# Shaping a nanobody against an enoyl-CoA hydratase/isomerase

The starting design is a nanobody (VHH) modelled with all three of its binding loops, CDR1, CDR2 and CDR3, resting on an enoyl-CoA hydratase/isomerase family protein from Actinomycetes. Every structure and effect on binding described here comes from computation, not experiment.

Target sequence: MRVETGTDPELAVVTINHPPLNLYDRDLHTALLEAVTALETQRPRGALFRAEGKVVSGGVDVRDAFLPLAQNSDVEAGRRYFAELVELGERVHLLPFPTVFAAHGLTLTWAFELALACDLIVAGESASFGLIEATVGLTPAMGGTQRLAERVGQGRAKYFVMTAGRFGAAEMERWGAVDRMVPDDEVDATSRELARSLAAGPTRAHAATKEILRELAVGGLGEANAHTAEIAGALFGTEDLRGAMESFVEQGHGKATFRGR

Starting nanobody: EVQLVESGGGLVQPGGSLRLSCAASGFTFSDYFMSWVRQAPGKGLEWVADIFFDDDLSYYVDSVKGRFTISRDNAKKSLYLQMNSLRAEDTAVYYCARALAPPPFWGGFDHRGQGTLVTVSS

In silico complex, binder last:
Amino acid sequence: MRVETGTDPELAVVTINHPPLNLYDRDLHTALLEAVTALETQRPRGALFRAEGKVVSGGVDVRDAFLPLAQNSDVEAGRRYFAELVELGERVHLLPFPTVFAAHGLTLTWAFELALACDLIVAGESASFGLIEATVGLTPAMGGTQRLAERVGQGRAKYFVMTAGRFGAAEMERWGAVDRMVPDDEVDATSRELARSLAAGPTRAHAATKEILRELAVGGLGEANAHTAEIAGALFGTEDLRGAMESFVEQGHGKATFRGR
Amino acid sequence: EVQLVESGGGLVQPGGSLRLSCAASGFTFSDYFMSWVRQAPGKGLEWVADIFFDDDLSYYVDSVKGRFTISRDNAKKSLYLQMNSLRAEDTAVYYCARALAPPPFWGGFDHRGQGTLVTVSS
């Protein structure tokens, strides 16, 4: 897994590349931690998460991750490991800029939990998704269950997780778990353009939107309403808002440019 | 309806060879990982081999490495297991299975066939 900015320094691209099938193991866990730390440090104005290979991920390498813990009945080590995974998912969710996940193919377990921690998911028509931990007596433990429920409701989330099935991109878009489904050969271009467009936008305003929605998730509509005026009002101190208002007065609608400040 | 039908089992002497076949129907075969699992008399299921989509990437339990070869033909919707240098310990009912996840495989399959018996005996 690597983080790069290419020719657009405002957009970070996180590439999952752990052949043959991007299975989650200790090395990928370390690389994900480093990638998230790099995003928090670099503070781009947007990020695109993507994968190389035939699939996004075939899931977890259970012989590396889970089997030793199960054979020793090591509950406390298991708790510590899952606490790290929950924290990583939360750190992605809390990034103060837009995140887009490109699902070009099969997206299982940790990879779908990572996608659900991102703001938007773009999927290819042939992509499919699953949280299949129940087949080994486990439950998703990176935050995916609760984030799926926020997108599609608890009933569909329970069905998805407890039946441990594979679900296609069309169904996931219909449910509202996937935000855009496109032809397979358009996934890379569509996801890059969406991420680039968001990264060129008013970063502080996007972060405020994410913060308001976090308040809704934590404390409900009343709590979110109680904090909205402060969160939104702070945007009047930003260069982006001032610049956009000046642009409107001088040039009319749709001419503003943004700097993320 | 998902169907998996194994064939090719039988009685063979130690050191001999057999080739198992599995005919698949009722699903898009090329979209799934496929497995062979086996059950020795009086024992639980043991995973034997997996094969990934259409690129022949495969993985084996240590006890069969170098002796068994898993393969697939996506056009024929067929899975195969070539078993060479057979030992008495290989005596089992062999099942073709549709795997939910790739190796390491921990019982995450949703369908298996009825099985075909392999007996390795003098």

Numbering runs sequentially along each chain, without an antibody scheme. Target residues are always marked as such; the others belong to the nanobody.

In CDR1, D31 makes a backbone hydrogen bond to target R166, while F33 lies against target L21 and L106. In CDR2, F52, F53 and L57 meet target L21, V55 and P20, respectively, and both D54 and D55 form salt bridges with target K54. CDR3 sets P102 against target L21 and G58, and W106 against target V62 and V136.

## Around target L21

Is binding gained or reduced with F52I, Y59R, L100N and P102L?

Prediction: Reduced. The starting design remains the reference, the best design so far, on which each candidate is built and against which it is judged. F52 and P102 both touch target L21, so reshaping them may spoil a hydrophobic fit. L100 only grazes the target, and Y59 has no consistent partner. The candidate cannot be placed reliably, leaving its new contacts unknown.

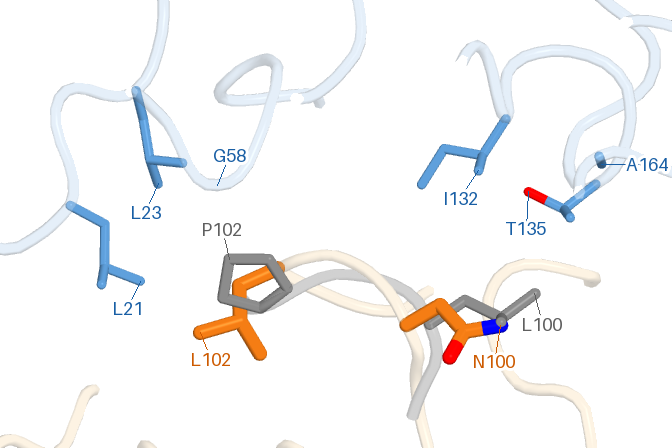
P102L and L100N near target L21, G58 and I132, with old side chains gray, new ones orange and target residues blue. In every panel, a dashed line is a polar contact in that particular model; the text follows the consensus of the predictions, so the two can differ.

Quick check on F52W with P103I: gain, loss, or wash?

Prediction: Loss. Tryptophan may be too bulky where F52 meets target L21. P103 has no regular contact, but replacing a proline could loosen CDR3. Neither idea can be checked, because the candidate's position is uncertain.

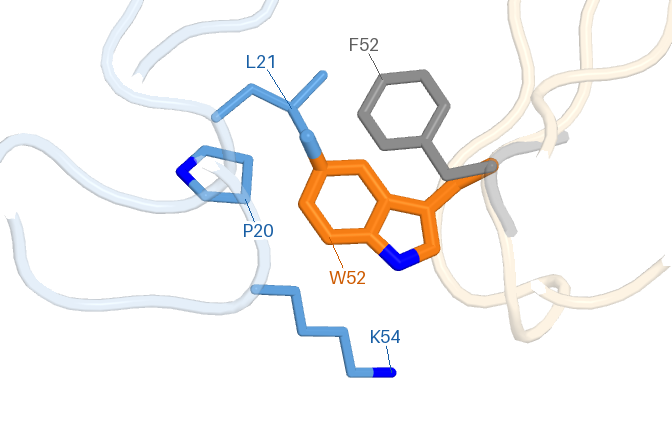
F52W beside target P20, L21 and K54.

## CDR3 and the helical patch

Would D54E, D55I, L100K and W106Y hurt how this nanobody sticks to the target?

Prediction: Yes, they are expected to hurt. D54E keeps its charge, but isoleucine cannot reproduce the salt bridge from D55 to target K54. L100K adds charge near hydrophobic residues, and W106Y shrinks the ring facing target V62 and V136. With no dependable model of this complex, any of these could contribute.

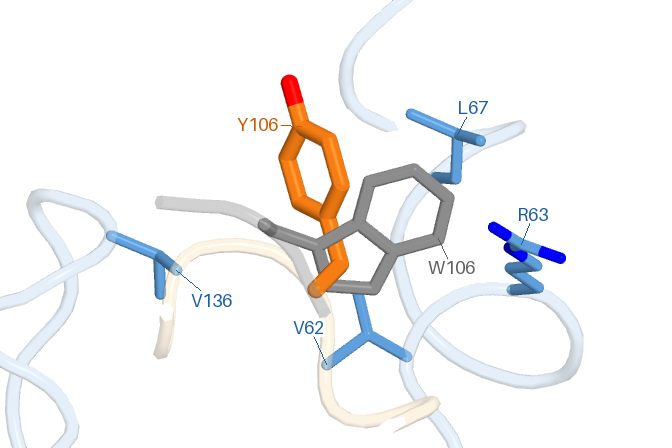
W106Y with target V62, R63, L67 and V136.

Does binding rise or fall with L57E, Y59Q, W106L and G108Q?

Prediction: It falls. Glutamate seems a poorer partner than leucine for target P20, and leucine offers less surface than tryptophan to target V62 and V136. G108Q adds a side chain where glycine skims target T135. These are inferences from the reference, as the candidate has no clear placement.

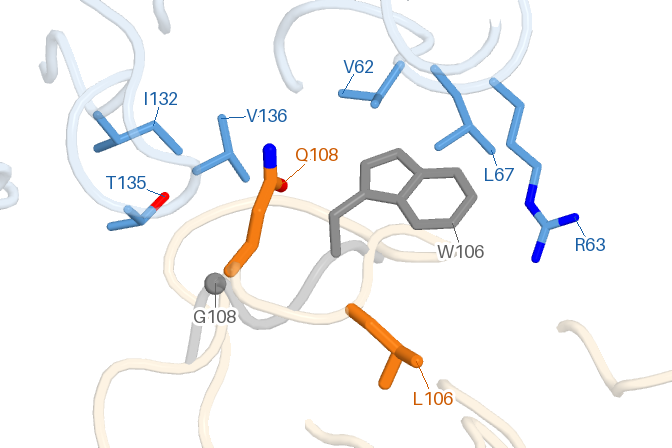
W106L and G108Q near target V62, I132, T135 and V136.

W106Y together with G107T: gain, loss, or wash?

Prediction: Loss. Tyrosine may cover target V62 and V136 less fully than tryptophan. G107 has no lasting contact, but glycine allows backbone shapes that threonine resists. The binding arrangement is unresolved, and the two effects cannot be separated.

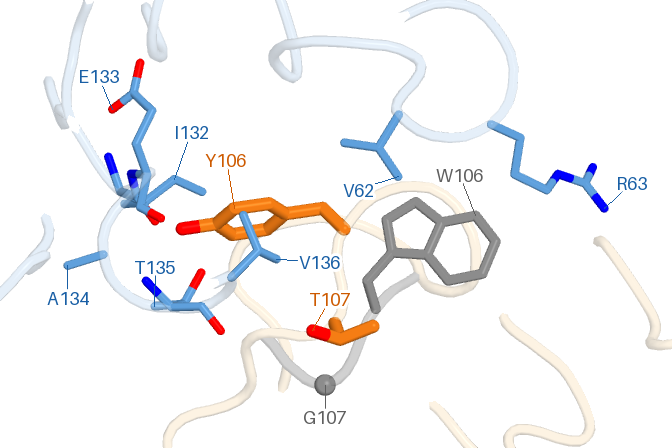
W106Y and G107T, overlaid on the reference's pose, near target V62, I132 and V136.

Would Y32K, F53W, L100H and W106R weaken the nanobody's hold?

Prediction: Yes, a weaker hold is expected. Y32 lightly touches target R166, which could repel a lysine. F53W enlarges the ring on target V55, while L100H and W106R bring polar groups toward largely hydrophobic surfaces. Again, no trustworthy complex emerges, and the starting design stays the reference.

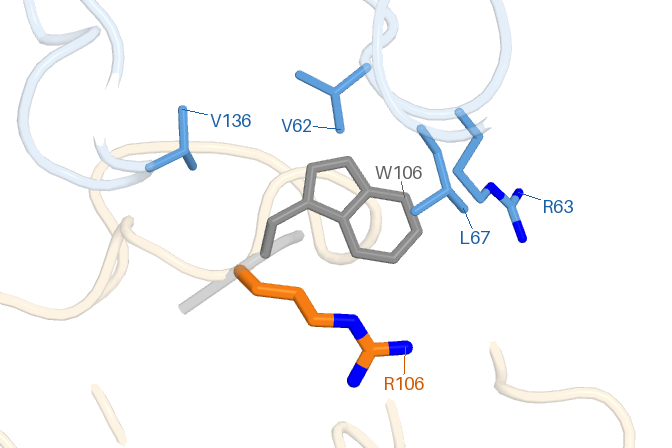
W106R, superimposed on the reference's pose, with target V62, R63, L67 and V136.

## Hydrophobic contacts at target L21 and I132

Is binding gained or reduced with D56S, S58T, Y59W and L100I?

Prediction: Gained. Where Y59 has no stable partner, the larger W59 reaches target L21. L100 only brushes target L108, I132, T135 and A164, whereas isoleucine, branched closer to the backbone, settles against target I132. Positions 56 and 58 make no consistent contact before or after. Better hydrophobic packing is a plausible cause, though no single mutation can take the credit. All four enter the reference.

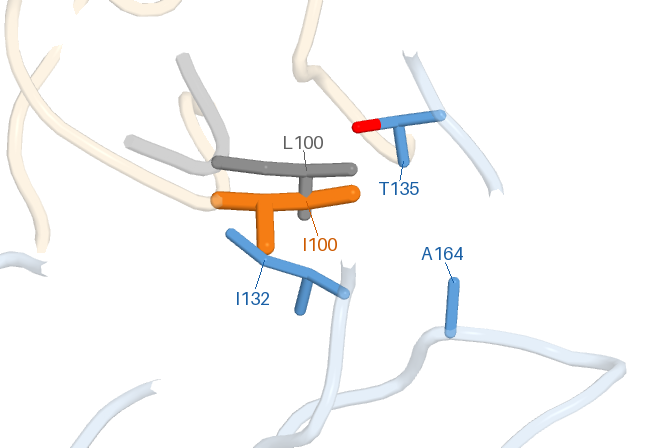
L100I beside target I132, T135 and A164.

Quick check on A99H, I100K, P103G and W106I: gain, loss, or wash?

Prediction: A large loss. I100K puts a charge where isoleucine meets target I132. W106 only grazes target V136 in this reference, and A99 and P103 have no regular partners, so those three mutations may act through loop shape. The candidate's contacts cannot be determined, and it is set aside.

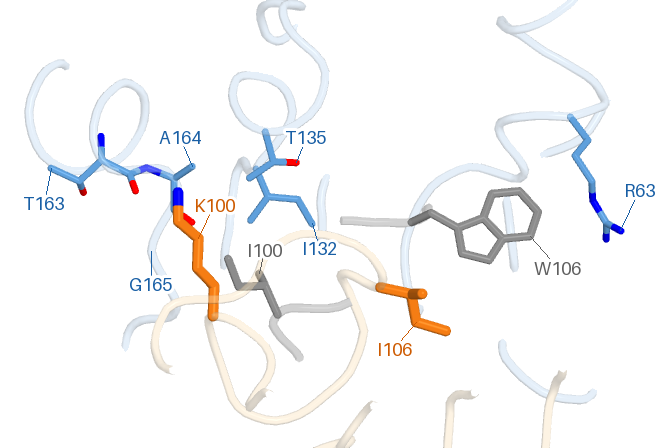
W106I and I100K, laid onto the reference's pose, near target R63, I132, T135 and A164.

Would F52R and P104Y hurt binding?

Prediction: Yes, and by a lot. F52 now lies against target L21 and K54, so arginine would trade a hydrophobic ring for a positive charge beside another. P104Y removes a rigid residue resting on target R63. Both explanations are tentative without a reliable placement, and the reference stands.

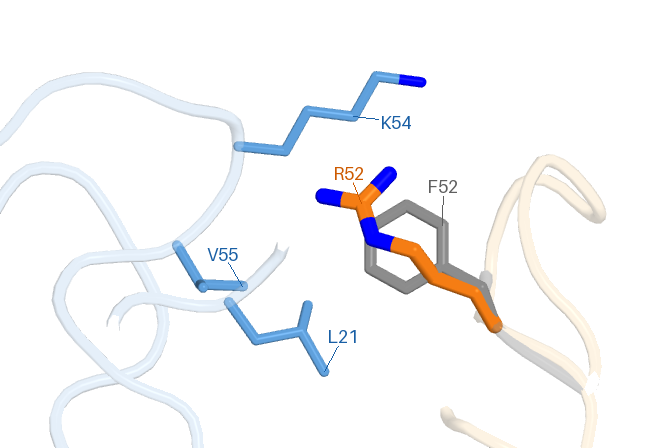
F52R, overlaid on the reference's pose, with target L21, K54 and V55.

## CDR1 and target R166

Is binding gained or reduced with D31G and D55G?

Prediction: Gained. G31 keeps the hydrogen bond to target R166, which needs only backbone, and D55 has already lost its steady contact in this reference. Elsewhere, F105 gains a backbone-to-backbone hydrogen bond with target V62, and W106 gains contact with target F66 and a hydrogen bond to target T135, while F53 leaves target V55. The glycines may let the nanobody settle differently, but their own contacts do not explain the gain. Both carry forward.

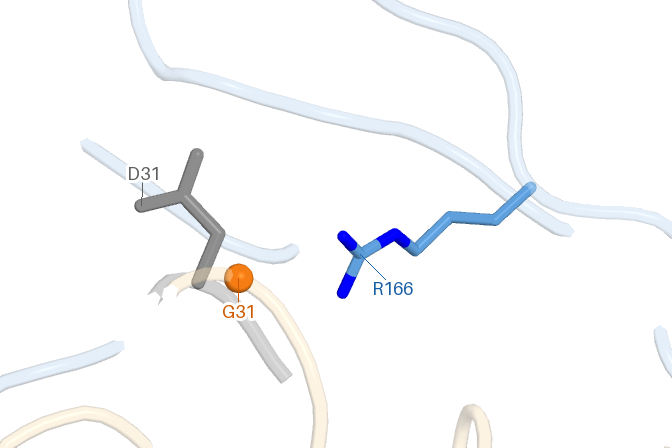
D31G beside target R166.

G31E with P104K: gain, loss, or wash?

Prediction: Gain. E31 retains the backbone hydrogen bond and adds a salt bridge to target R166. The original aspartate shows no such bridge, suggesting that glutamate's extra carbon supplies the reach. K104, like the proline before it, only skims target R63. The bridge is the likelier explanation, although the mutations are not tested separately. Both join the reference.

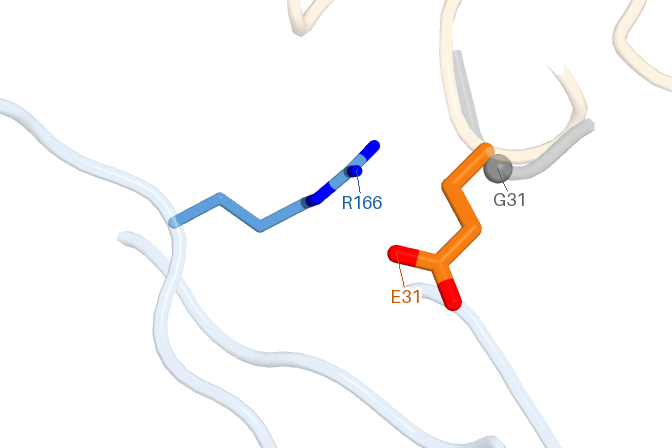
G31E beside target R166.

## Between target L21 and R166

Would F52L, S56D, I100K and K104F hurt how the nanobody sticks?

Prediction: Yes, they are expected to hurt. F52 rests against target L21, K54 and V55, but leucine only brushes the first two. I100 spans target L108, I132, G165 and R166, while lysine meets target I132, A164 and G165. Target R166 also loses its salt bridge with E31 and its contact with Y32.

In exchange, D56 forms a salt bridge with target K54, F104 leans on target R63 and makes a backbone hydrogen bond to it, and F53 returns to target V55. These additions apparently fail to offset the losses, so the reference is unchanged.

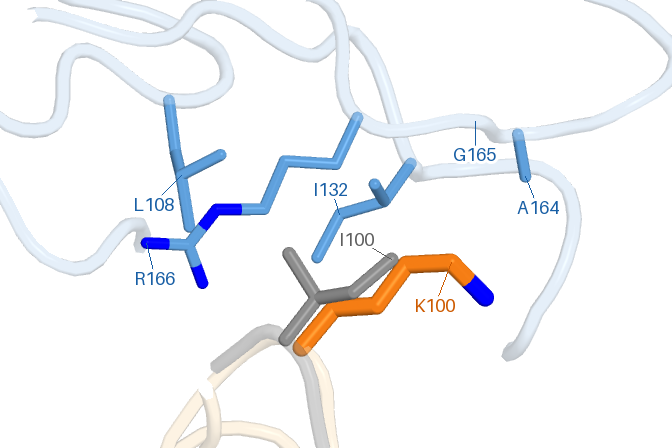
I100K among target L108, I132, A164, G165 and R166.

Does binding rise or fall with S56T and W59Y?

Prediction: It falls. Serine and threonine both graze target K54, and both rings at position 59 reach target L21. Y32 loses its packing against target R166, while E31 gains some there and L57 gains contact with target L21. Tryptophan's broader face may matter, but the contacts give no clear explanation. Neither mutation is kept.

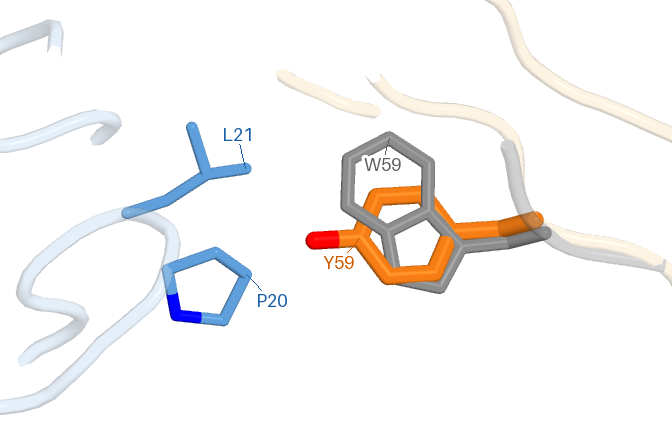
W59Y beside target P20 and L21.

Quick check on F33I and I100K: gain, loss, or wash?

Prediction: A large loss. I33 lacks the contact that F33 makes with target L21. K100 still touches target I132, G165 and R166 and adds a hydrogen bond to the backbone of target A164, but gives up target L108. The E31 salt bridge and Y32 contact with target R166 disappear again. Lysine may disturb this positively charged neighborhood, though I100K never appears alone. The reference stays as it is.

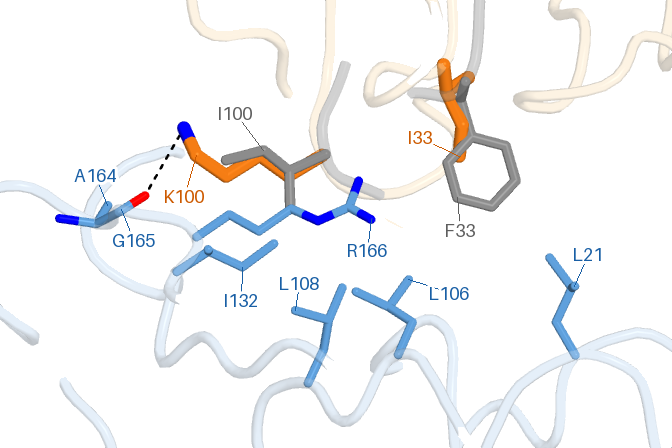
I100K and F33I with target L21, L108, I132, A164 and R166.

## The whole interface

The best design is the reference reached with G31E and P104K. Relative to the start, it carries D31E, D55G, D56S, S58T, Y59W, L100I and P104K. It is predicted to bind far better, and its interface is modelled with confidence.

Final nanobody: EVQLVESGGGLVQPGGSLRLSCAASGFTFSEYFMSWVRQAPGKGLEWVADIFFDGSLTWYVDSVKGRFTISRDNAKKSLYLQMNSLRAEDTAVYYCARAIAPPKFWGGFDHRGQGTLVTVSS

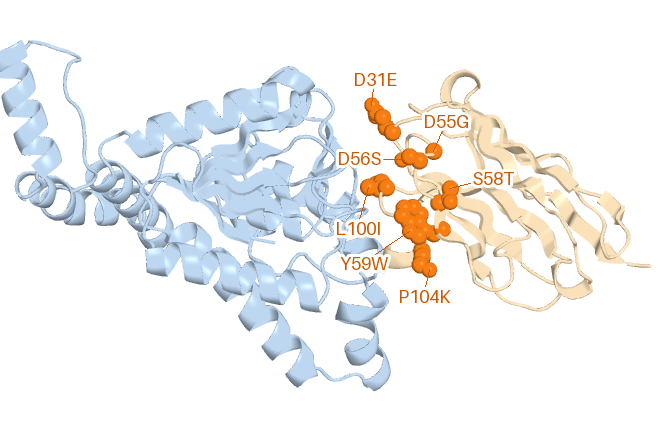
The final complex, with the target pale blue, the nanobody pale orange and side chains that differ from the start as orange spheres.

The predictions favor a hydrophobic cluster around target L21, built from aromatic F33, F52 and W59 together with P102, and flanked by L57 on target P20 and F53 on target L106. In CDR3, they favor a branched hydrophobic residue, I100, against target L108 and I132, along with two large rings. F105 lies on target L23 and D61 and bonds to the backbone of target V62. W106 nestles among target V60, V62, T109, I132, E133 and V136 and hydrogen-bonds to target T135.

Acidic side chains appear useful where they reach a positive partner, as E31 does with target R166 and D54 with target K54, while small, uncharged residues suffice at positions 55 and 56. Every candidate that replaces F52 or W106, or puts a polar or charged residue at position 100, is predicted to bind worse. Those mutations always come with others, but the recurring pattern makes them the first to avoid.